# Changing a nanobody against a polyketide cyclase

The target is a polyketide cyclase from Actinomycetota: MADRIVETFSVVVNKPADEVFAFISDVNNHAKWSATAYRVEEVSDPSFAAGSTFASYGVSRDSDDKRNDVTVAANEPNSVFSLSSIEDGDTYINTFNLTPEGDGTKVDKVIDMPKPGGPMGMMFAGIFKSVIAPRIAESMDKLKEVVES

The starting binder is a nanobody (VHH) of 124 residues: EVQLVESGGGVVQPGGSLRLSCAASGFTFSFYKLYWYRQAAGIERELIASINVLGRTKYVDSVKGRFTISRDNSENTMYLQMNSLRAEDTGLYYCTASPGRILGIEVGEPNDYWGQGTLVTVSS

Co-folded model of the target and the binder:
Amino acid sequence: MADRIVETFSVVVNKPADEVFAFISDVNNHAKWSATAYRVEEVSDPSFAAGSTFASYGVSRDSDDKRNDVTVAANEPNSVFSLSSIEDGDTYINTFNLTPEGDGTKVDKVIDMPKPGGPMGMMFAGIFKSVIAPRIAESMDKLKEVVES
Amino acid sequence: EVQLVESGGGVVQPGGSLRLSCAASGFTFSFYKLYWYRQAAGIERELIASINVLGRTKYVDSVKGRFTISRDNSENTMYLQMNSLRAEDTGLYYCTASPGRILGIEVGEPNDYWGQGTLVTVSS
């Protein structure tokens, strides 16, 4: 894997940044809105401060738990929350950047992930565009709904 | 209907080579992580190699350096090149597919698929 895909997904949440950040930076909330349903276990620090680690497990209908080792790469209150995870030996980074937007908060989720080289890269771009990106975009709308309710 | 059909098994001398193929149909092949398992008589099935949707490969120590897994998404086919075969490699070889996972997001339908197996016999 030679290259990276970096994509940004955004939503405006009609809540103050401290409220939005408190929701996002508690990783136990992610199952309520995220594109993946997963379990969080082995949390090293329940505050999810930078350097904290946890195990993330996907919920699968037909298989045993799939474990990803996750590190909180950044936790800058009301501003930045970033997670670095390992999936099959590759590093995936998800960063939430919060900025004020009127009386609400703009949330930019930045996905940084491996891009396969060669012929596999073209096939993967199709999977990303047709399946992955729409689900991430939908999850951002869900984040807005859950936080605003 | 979903099918995974293995071929290429047979009888070979120790030190020889075989190439197994797994032809797939009835599902979106590129959305799936693929595996080879083997089963010797009287032993539980053993995962020996995998290749994910990004093309990342993994092997168990007993076959590393001797076996090579690959996939050709344009032909909906996975391969296992087996070199330097040993008597211990004798068994029934299965190809399998499970939904791929990217950013923790499962792609493909929520089912695992199994082939019927192809027999590899390594004997002098």
């Amino acid at each position: 894997m030679a290259d990276r895909i970096v994509e940004t997904f955004s939503v405006v949440v009609n809540k103050p940044a401290d409220e939005v950040f408190a929701f996002i930076s508690d990783v136990n909330n992610h199952a309520k809105w995220s594109a993946t349903a997963y379990r969080v276990e082995e949390v090293s620090d329940p505050s999810f401060a930078a350097g904290s680690t946890f195990a993330s497990y996907g919920v699968s209908r037909d298989s045993d738990d799939k474990r990803n080792d996750v590190t909180v790469a950044a936790n800058e209150p009301n501003s930045v929350f970033s997670l670095s995870s390992i999936e099959d030996g590759d590093t995936y980074i998800n960063t939430f950047n919060l900025t004020p937007e009127g009386d609400g908060t703009k949330v930019d989720k930045v996905i940084d992930m491996p891009k396969p080289g060669g012929p596999m890269g073209m096939m993967f771009a199709g999977i990303f565009k047709s399946v992955i990106a729409p689900r991430i975009a939908e999850s951002m709308d869900k984040l807005k709904e859950v936080v605003e309710s | 209907e979903v099918q995974l059909v293995e071929s290429g098994g047979g009888v070979v001398q120790p030190g020889g080579s075989l190439r197994l193929s797994c032809a797939a149909s009835g599902f979106t092949f590129s959305f799936y992580k693929l595996y080879w398992y083997r089963q010797a008589a009287g032993i539980e099935r053993e995962l020996i190699a995998s290749i994910n949707v990004l093309g990342r490969t993994k092997y168990v120590d007993s076959v590393k350096g001797r076996f090579t897994i690959s996939r050709d998404n344009s032909e909906n086919t996975m391969y296992l090149q087996m070199n330097s075969l040993r008597a211990e490699d004798t068994g029934l070889y299965y190809c399998t597919a499970s939904p791929g996972r990217i950013l923790g997001i499962e792609v493909g339908e929520p089912n695992d698929y199994w082939g019927q197996g192809t027999l590899v016999t390594v004997s002098s």

Numbering runs sequentially along each chain and follows no antibody scheme. All structures and outcomes here are a model's predictions, not laboratory measurements.

The site combines a hydrophobic surface, including target M113 and the helical residues F124, I127, V131 and I132, with charged residues such as target K66, D88 and D90. The nanobody meets it mainly through its binding loops, CDR1, CDR2 and CDR3. Binder F31, L54, I102 and L103 rest on hydrophobic residues, while binder K33, R56 and K58 pair with the acids.

Each variant is built from, and compared with, the best design so far, called the reference.

## Variant 1: E106→I and V107→I

In CDR3, E106 makes a backbone hydrogen bond to target R135, and V107 rests against target V131. The model estimates that changing both to isoleucine boosts binding.

Both contacts persist, so they do not explain the gain. Extra hydrophobic surface may suit this region, but neither change can be credited alone. This variant becomes the reference.

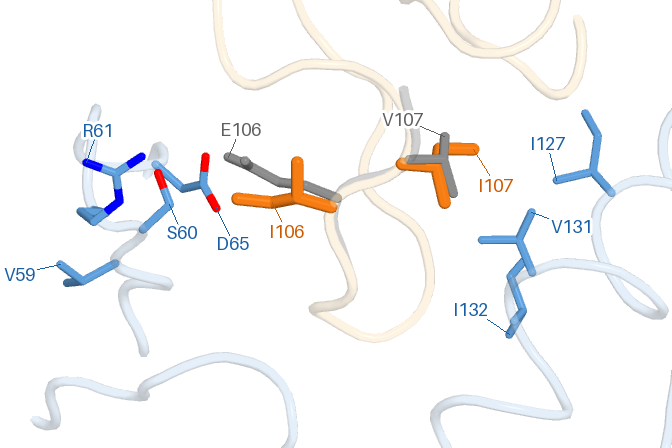
E106→I and V107→I near target R61, I127 and V131, with old side chains gray, new ones orange and target residues blue. Each close-up shows one of several predicted models, with close polar atoms joined by dashes; the text goes by what most predictions agree on, which may be fewer bonds.

## Variant 2: R101→T

R101 in CDR3 hydrogen-bonds to the backbone of target K66. When R101→T is applied, binding is expected to weaken sharply.

Threonine finds no lasting partner, and binder L103 loses a backbone hydrogen bond to target E87. The new side chain is probably too short to reach the target. The reference stands.

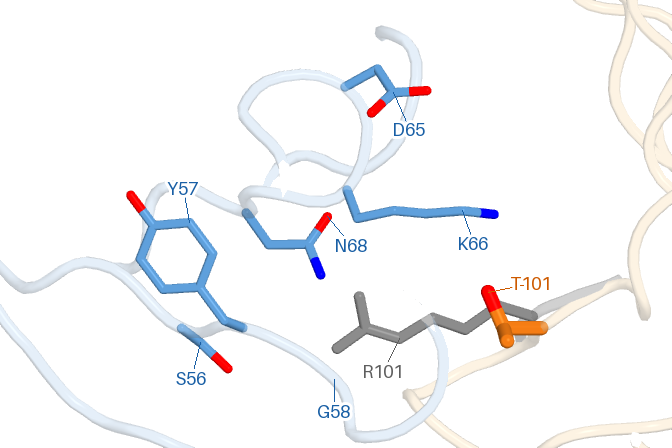
R101→T with target S56, G58, K66 and N68.

## Variant 3: F31→W and L103→M

F31 in CDR1 lies against target I127 and V131. L103 in CDR3 contacts target Y92, I111 and M113 and has its backbone bond to target E87. The variant probably binds worse, according to the prediction.

Both new residues keep those partners, but binder I107 moves from target V131 to I127, and binder I106 loses its bond to target R135. The altered shapes may nudge CDR3 out of place. Neither change is kept.

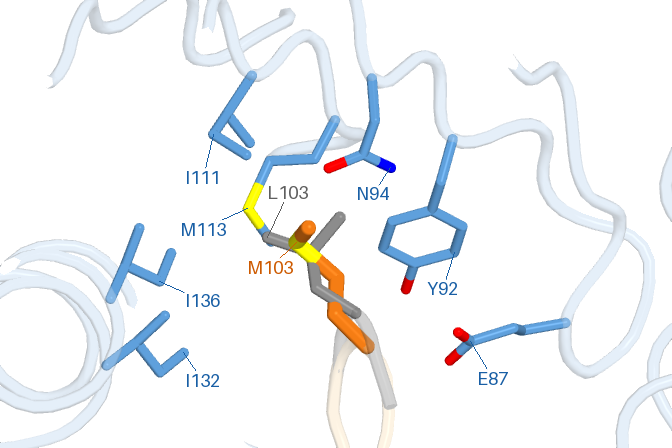
L103→M among target E87, Y92, I111 and M113.

## Variant 4: V53→T and I106→P

V53 in CDR2 grazes target M120, and I106 holds the backbone bond to target R135. This variant is annotated as lowering predicted affinity.

The pose shifts, leaving T53 just touching target F124 and P106 just touching target V131. The bonds to target R135 and E87 go, as does binder K33's salt bridge with target D88. Proline's constrained backbone is a plausible cause, though threonine may contribute. Both are dropped.

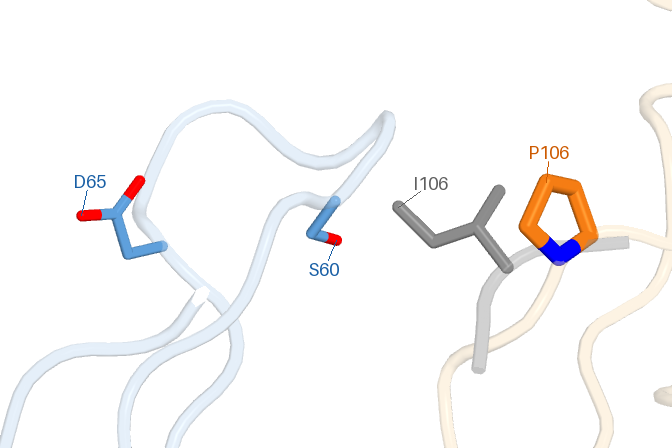
I106→P with target S60 and D65.

## Variant 5: K33→I and I106→D

K33 in CDR1 forms the salt bridge with target D88, and I106 bonds to target R135. The model estimates that these changes diminish binding.

Both interactions vanish: I33 only brushes target K66, and D106 only brushes target V131. Removing a charge pair and putting an acid near hydrophobic residues could each be costly. The reference is unchanged.

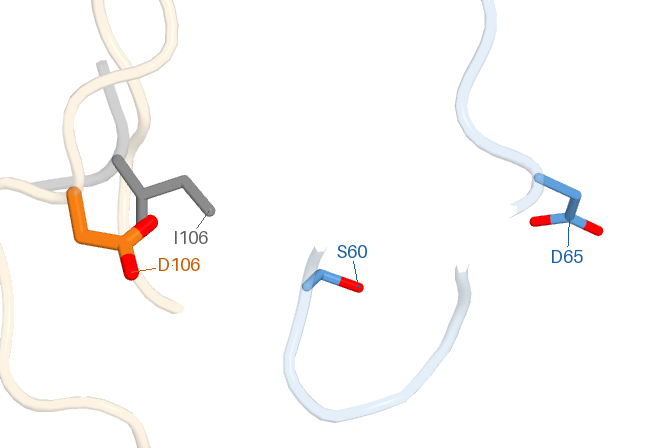
I106→D with target S60 and D65.

## Variant 6: I107→L

I107 in CDR3 sits against target V131. With leucine in its place, binding is expected to strengthen.

L107 touches target I127, V131 and I132 only lightly. However, binder V53 now settles against target F124 and binder I105 against target I132, although the bond to target E87 is lost. Moving the side chain's branch away from the backbone may let other residues seat better. This becomes the reference, carrying I106 and L107.

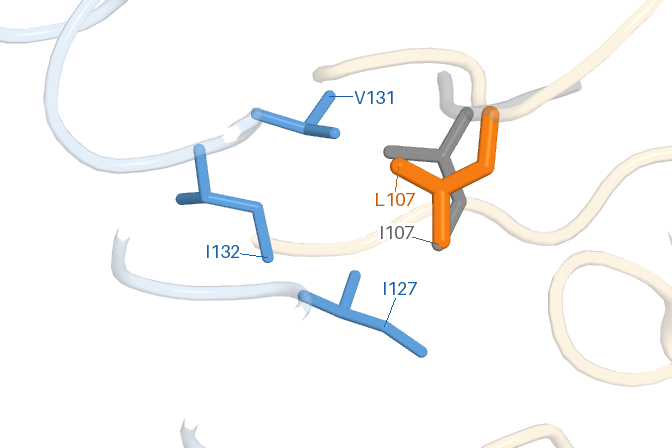
I107→L beside target I127, V131 and I132.

## Variant 7: F31→I

In this reference, F31 leans on target I127. The F31→I variant is predicted to bind about equally well.

I31 meets target V131 instead. The binder gains contacts with target D65 and K66 and loses others with target M113, M120 and F124, which may roughly cancel. F31 stays.

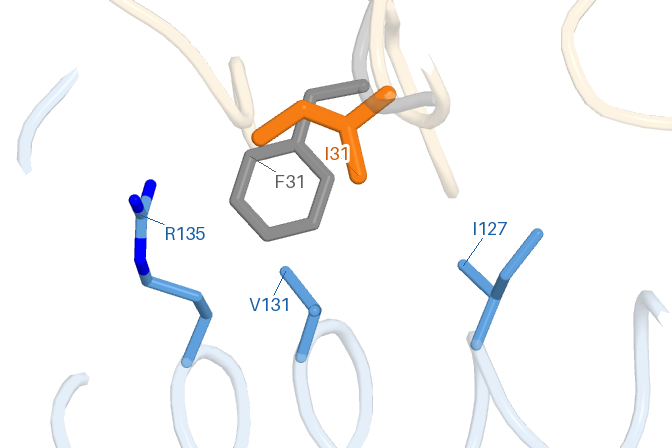
F31→I near target I127, V131 and R135, with the old binder laid onto the new pose.

## Variant 8: N52→M and I102→Y

N52 in CDR2 hydrogen-bonds to target D88, and I102 in CDR3 nestles among target M113, F124 and I132. This variant is annotated as greatly lowering predicted affinity.

The model cannot place the binder reliably, so no new contacts can be read. Methionine cannot reproduce asparagine's hydrogen bonding, and tyrosine may be too large or polar for that cluster. Neither is kept.

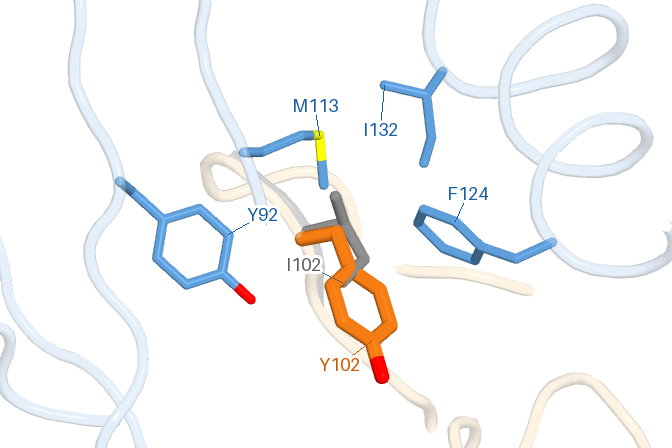
I102→Y with target Y92, M113, F124 and I132.

## Variant 9: I106→P

I106 now makes only glancing contact with target T36 and R135. The model estimates that proline alone greatly diminishes binding.

P106 still skims target T36. Contacts change as far away as CDR2, where binder V53 leaves target F124. Since isoleucine has little direct contact to lose, the cost probably comes from restricting the loop's shape, consistent with variant 4. I106 remains.

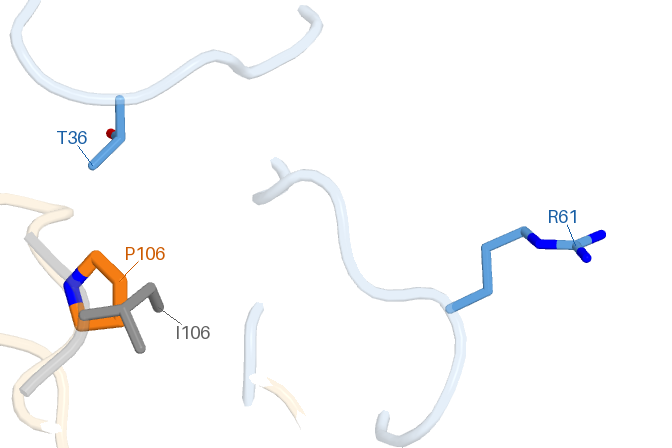
I106→P with target T36 and R61.

## Variant 10: P110→Y

P110, late in CDR3, just reaches target D62. When P110→Y is applied, modelled binding stays about the same.

Tyrosine lies against target R61, with no other contacts changing. This may be a peripheral spot where added contact is worth little. The reference keeps proline.

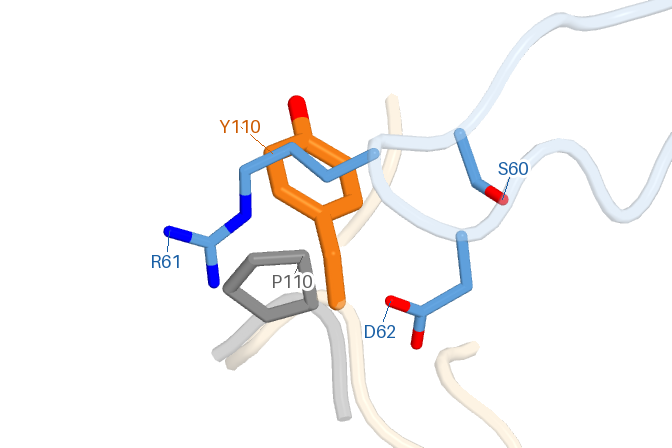
P110→Y beside target S60, R61 and D62.

## Variant 11: R101→Y and P110→N

Here R101 lightly touches target G58 and K66, and P110 grazes target D62. The variant probably binds about as well as the reference, by the model's estimate.

Y101 rests on target K66 and N110 on target R61. Binder L103 regains its bond to target E87 but leaves target M113. Compared with threonine in variant 2, tyrosine suggests that reach matters more than charge at 101, though the second change clouds the comparison. Neither is carried forward.

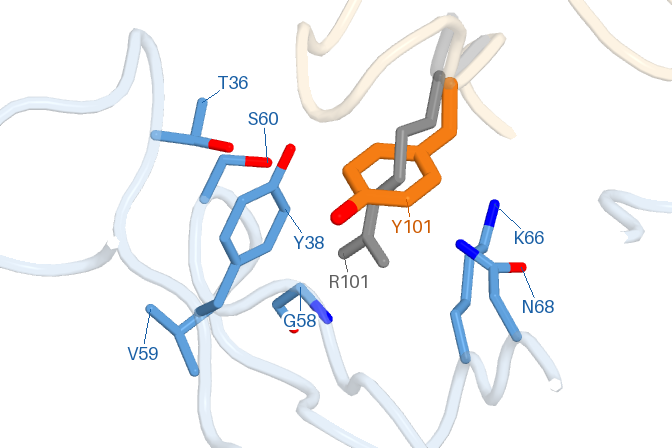
R101→Y among target Y38, G58, K66 and N68.

## Variant 12: G55→W

G55 in CDR2 scarcely contacts target M120. Variant G55→W is annotated as roughly preserving predicted affinity.

Tryptophan spreads over target P116, M120 and M123, but binder V53, R71 and N73 lose their contacts with target F124, M120 and M123, respectively. The large ring seems mostly to replace existing packing. Glycine stays.

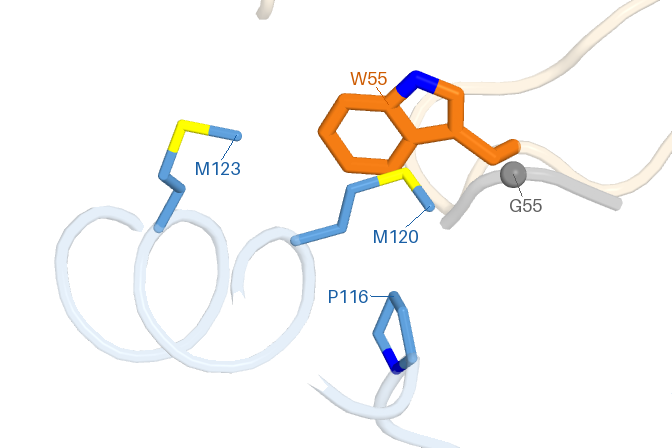
G55→W with target P116, M120 and M123.

## Variant 13: F31→V and G104→D

F31 contacts target I127, while G104 in CDR3 makes a backbone hydrogen bond to target T36. The model estimates that this pair greatly boosts binding.

The pose shifts. D104 forms a salt bridge with target K109, hydrogen bonds with target H30 and N94, and a backbone bond with target S34, while fitting against target Y38. V31 meets target V131 and I132. Binder Y35 and Y37 engage target K66, though binder I102 leaves target F124 and I132.

A carboxylate suits this cluster of hydrogen-bond donors and positive charge, so aspartate is the likelier source of the gain. It is never tried alone, however, and the smaller valine may help permit the new pose. Both changes enter the reference.

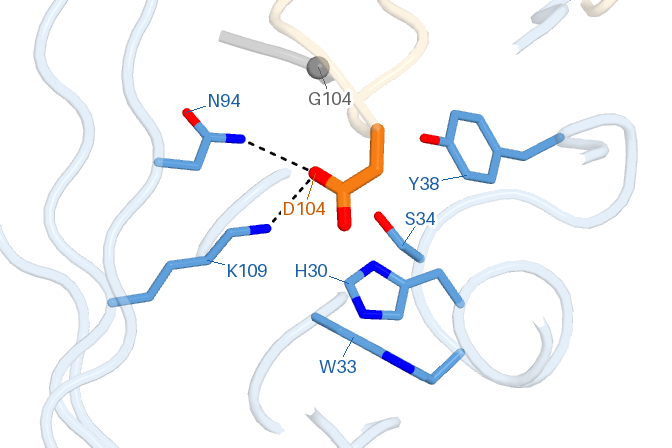
G104→D among target H30, S34, Y38, N94 and K109, with the old binder laid onto the new pose.

## Variant 14: Y35→L and P99→E

Y35 in CDR1 lies against target K66, and P99 in CDR3 against target V59. With both changes applied, binding is expected to weaken severely.

E99 keeps the contact with target V59 and adds a hydrogen bond to its backbone, but L35 only brushes target D65. Binder K33, Y37 and I106 lose their polar links to target D88, K66 and R135, respectively. The tyrosine, the proline or both may hold the surrounding interface in position. The reference retains them.

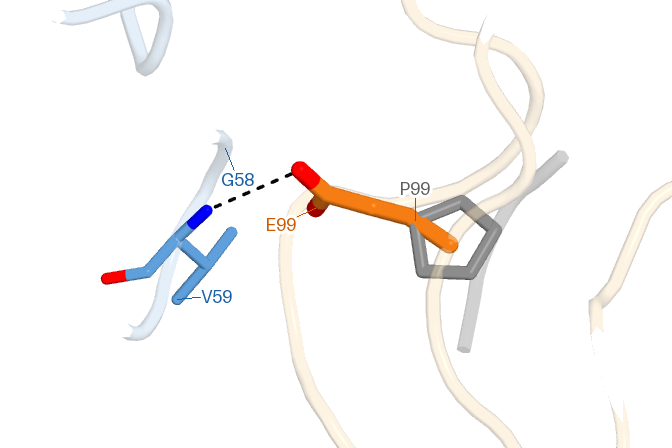
P99→E beside target G58 and V59.

## Variant 15: K33→G and S98→D

K33 pairs with target D88, and S98 in CDR3 lightly touches target K66. This variant is predicted to bind worse.

G33 makes no stable contact, and D98 only skims target V59, S60 and K66. Binder L107 gains a backbone bond to target R135, while binder R101 loses its hydrogen bond to target S56. As in variant 5, the missing salt bridge is a likely cost, though it is not isolated. Both changes are dropped.

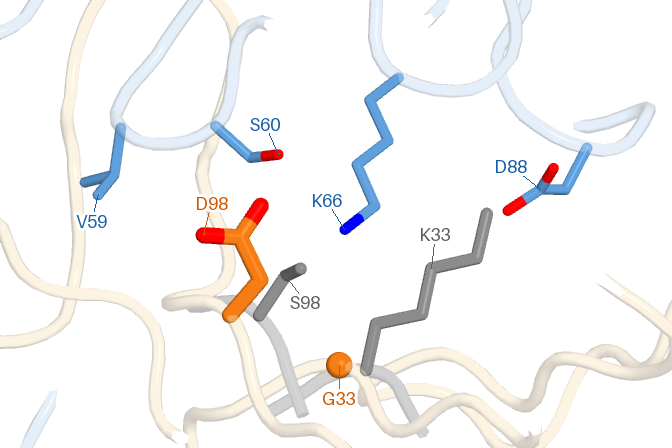
S98→D and K33→G with target V59, S60, K66 and D88.

## Variant 16: I106→L and P110→N

I106 now fits against target A35, Y38 and G58 and makes a backbone bond to target R135. P110 grazes target A37 and V59. This variant is annotated as strongly lowering predicted affinity.

The pose shifts, and L106 is left with a faint contact to target M113. N110 brushes the target loops around T36 and V59, while binder Y37, P99 and R101 lose interactions with target K66, V59 and S56, respectively. Isoleucine's shape may matter in this snug setting. Still, P110→N cannot be excluded as a cause, because its apparent tolerance in variant 11 comes from a different pose. Neither change is kept.

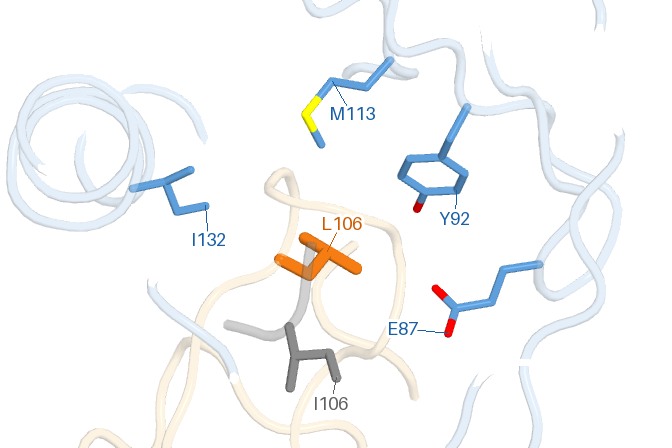
I106→L with target E87, Y92, M113 and I132, with the old binder laid onto the new pose.

## The final design: F31→V, G104→D, E106→I and V107→L

Variant 13 is the best overall, and its predicted binding is far better than the starting nanobody's, with a confidently modelled interface.

Its sequence is: EVQLVESGGGVVQPGGSLRLSCAASGFTFSVYKLYWYRQAAGIERELIASINVLGRTKYVDSVKGRFTISRDNSENTMYLQMNSLRAEDTGLYYCTASPGRILDIILGEPNDYWGQGTLVTVSS

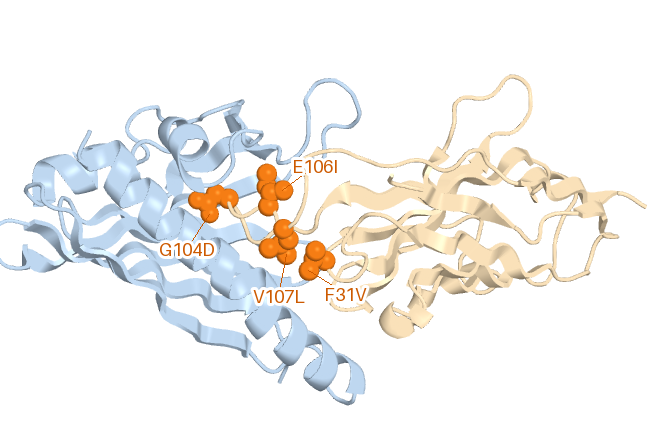
The whole final complex, with the target pale blue, the binder pale orange and side chains that differ from the start as orange spheres.

## What this target wants from a binder

The predictions favor a CDR3 with an acid set among aliphatic residues. Binder D104 engages target H30, N94 and K109. Around it, binder I102 and L103 lie on the target's strands, while binder I105 and L107 meet the helical target residues I136 and I132. Isoleucine is favored at binder position 106 and leucine at 107. Position 101 appears to need a long side chain, such as arginine or perhaps tyrosine.

Outside CDR3, the predictions favor hydrophobic residues at binder positions 31, 53 and 54, facing target F124, V131 and I132. They also favor keeping basic or hydrogen-bonding partners for target D88 and D90, supplied by binder K33, N52 and R56, and keeping binder Y35 and Y37 beside target K66.

The clearest things to avoid in the binder are proline at 106 and threonine at 101. Replacing K33, N52 or I102, Y35 or P99 is also disfavored, as are F31→W with L103→M and aspartate or leucine at 106, although that evidence comes only from paired changes. Large aromatics at 55 or 110 add local contact without improving predicted binding, so a new contact should be judged by what happens across the whole interface.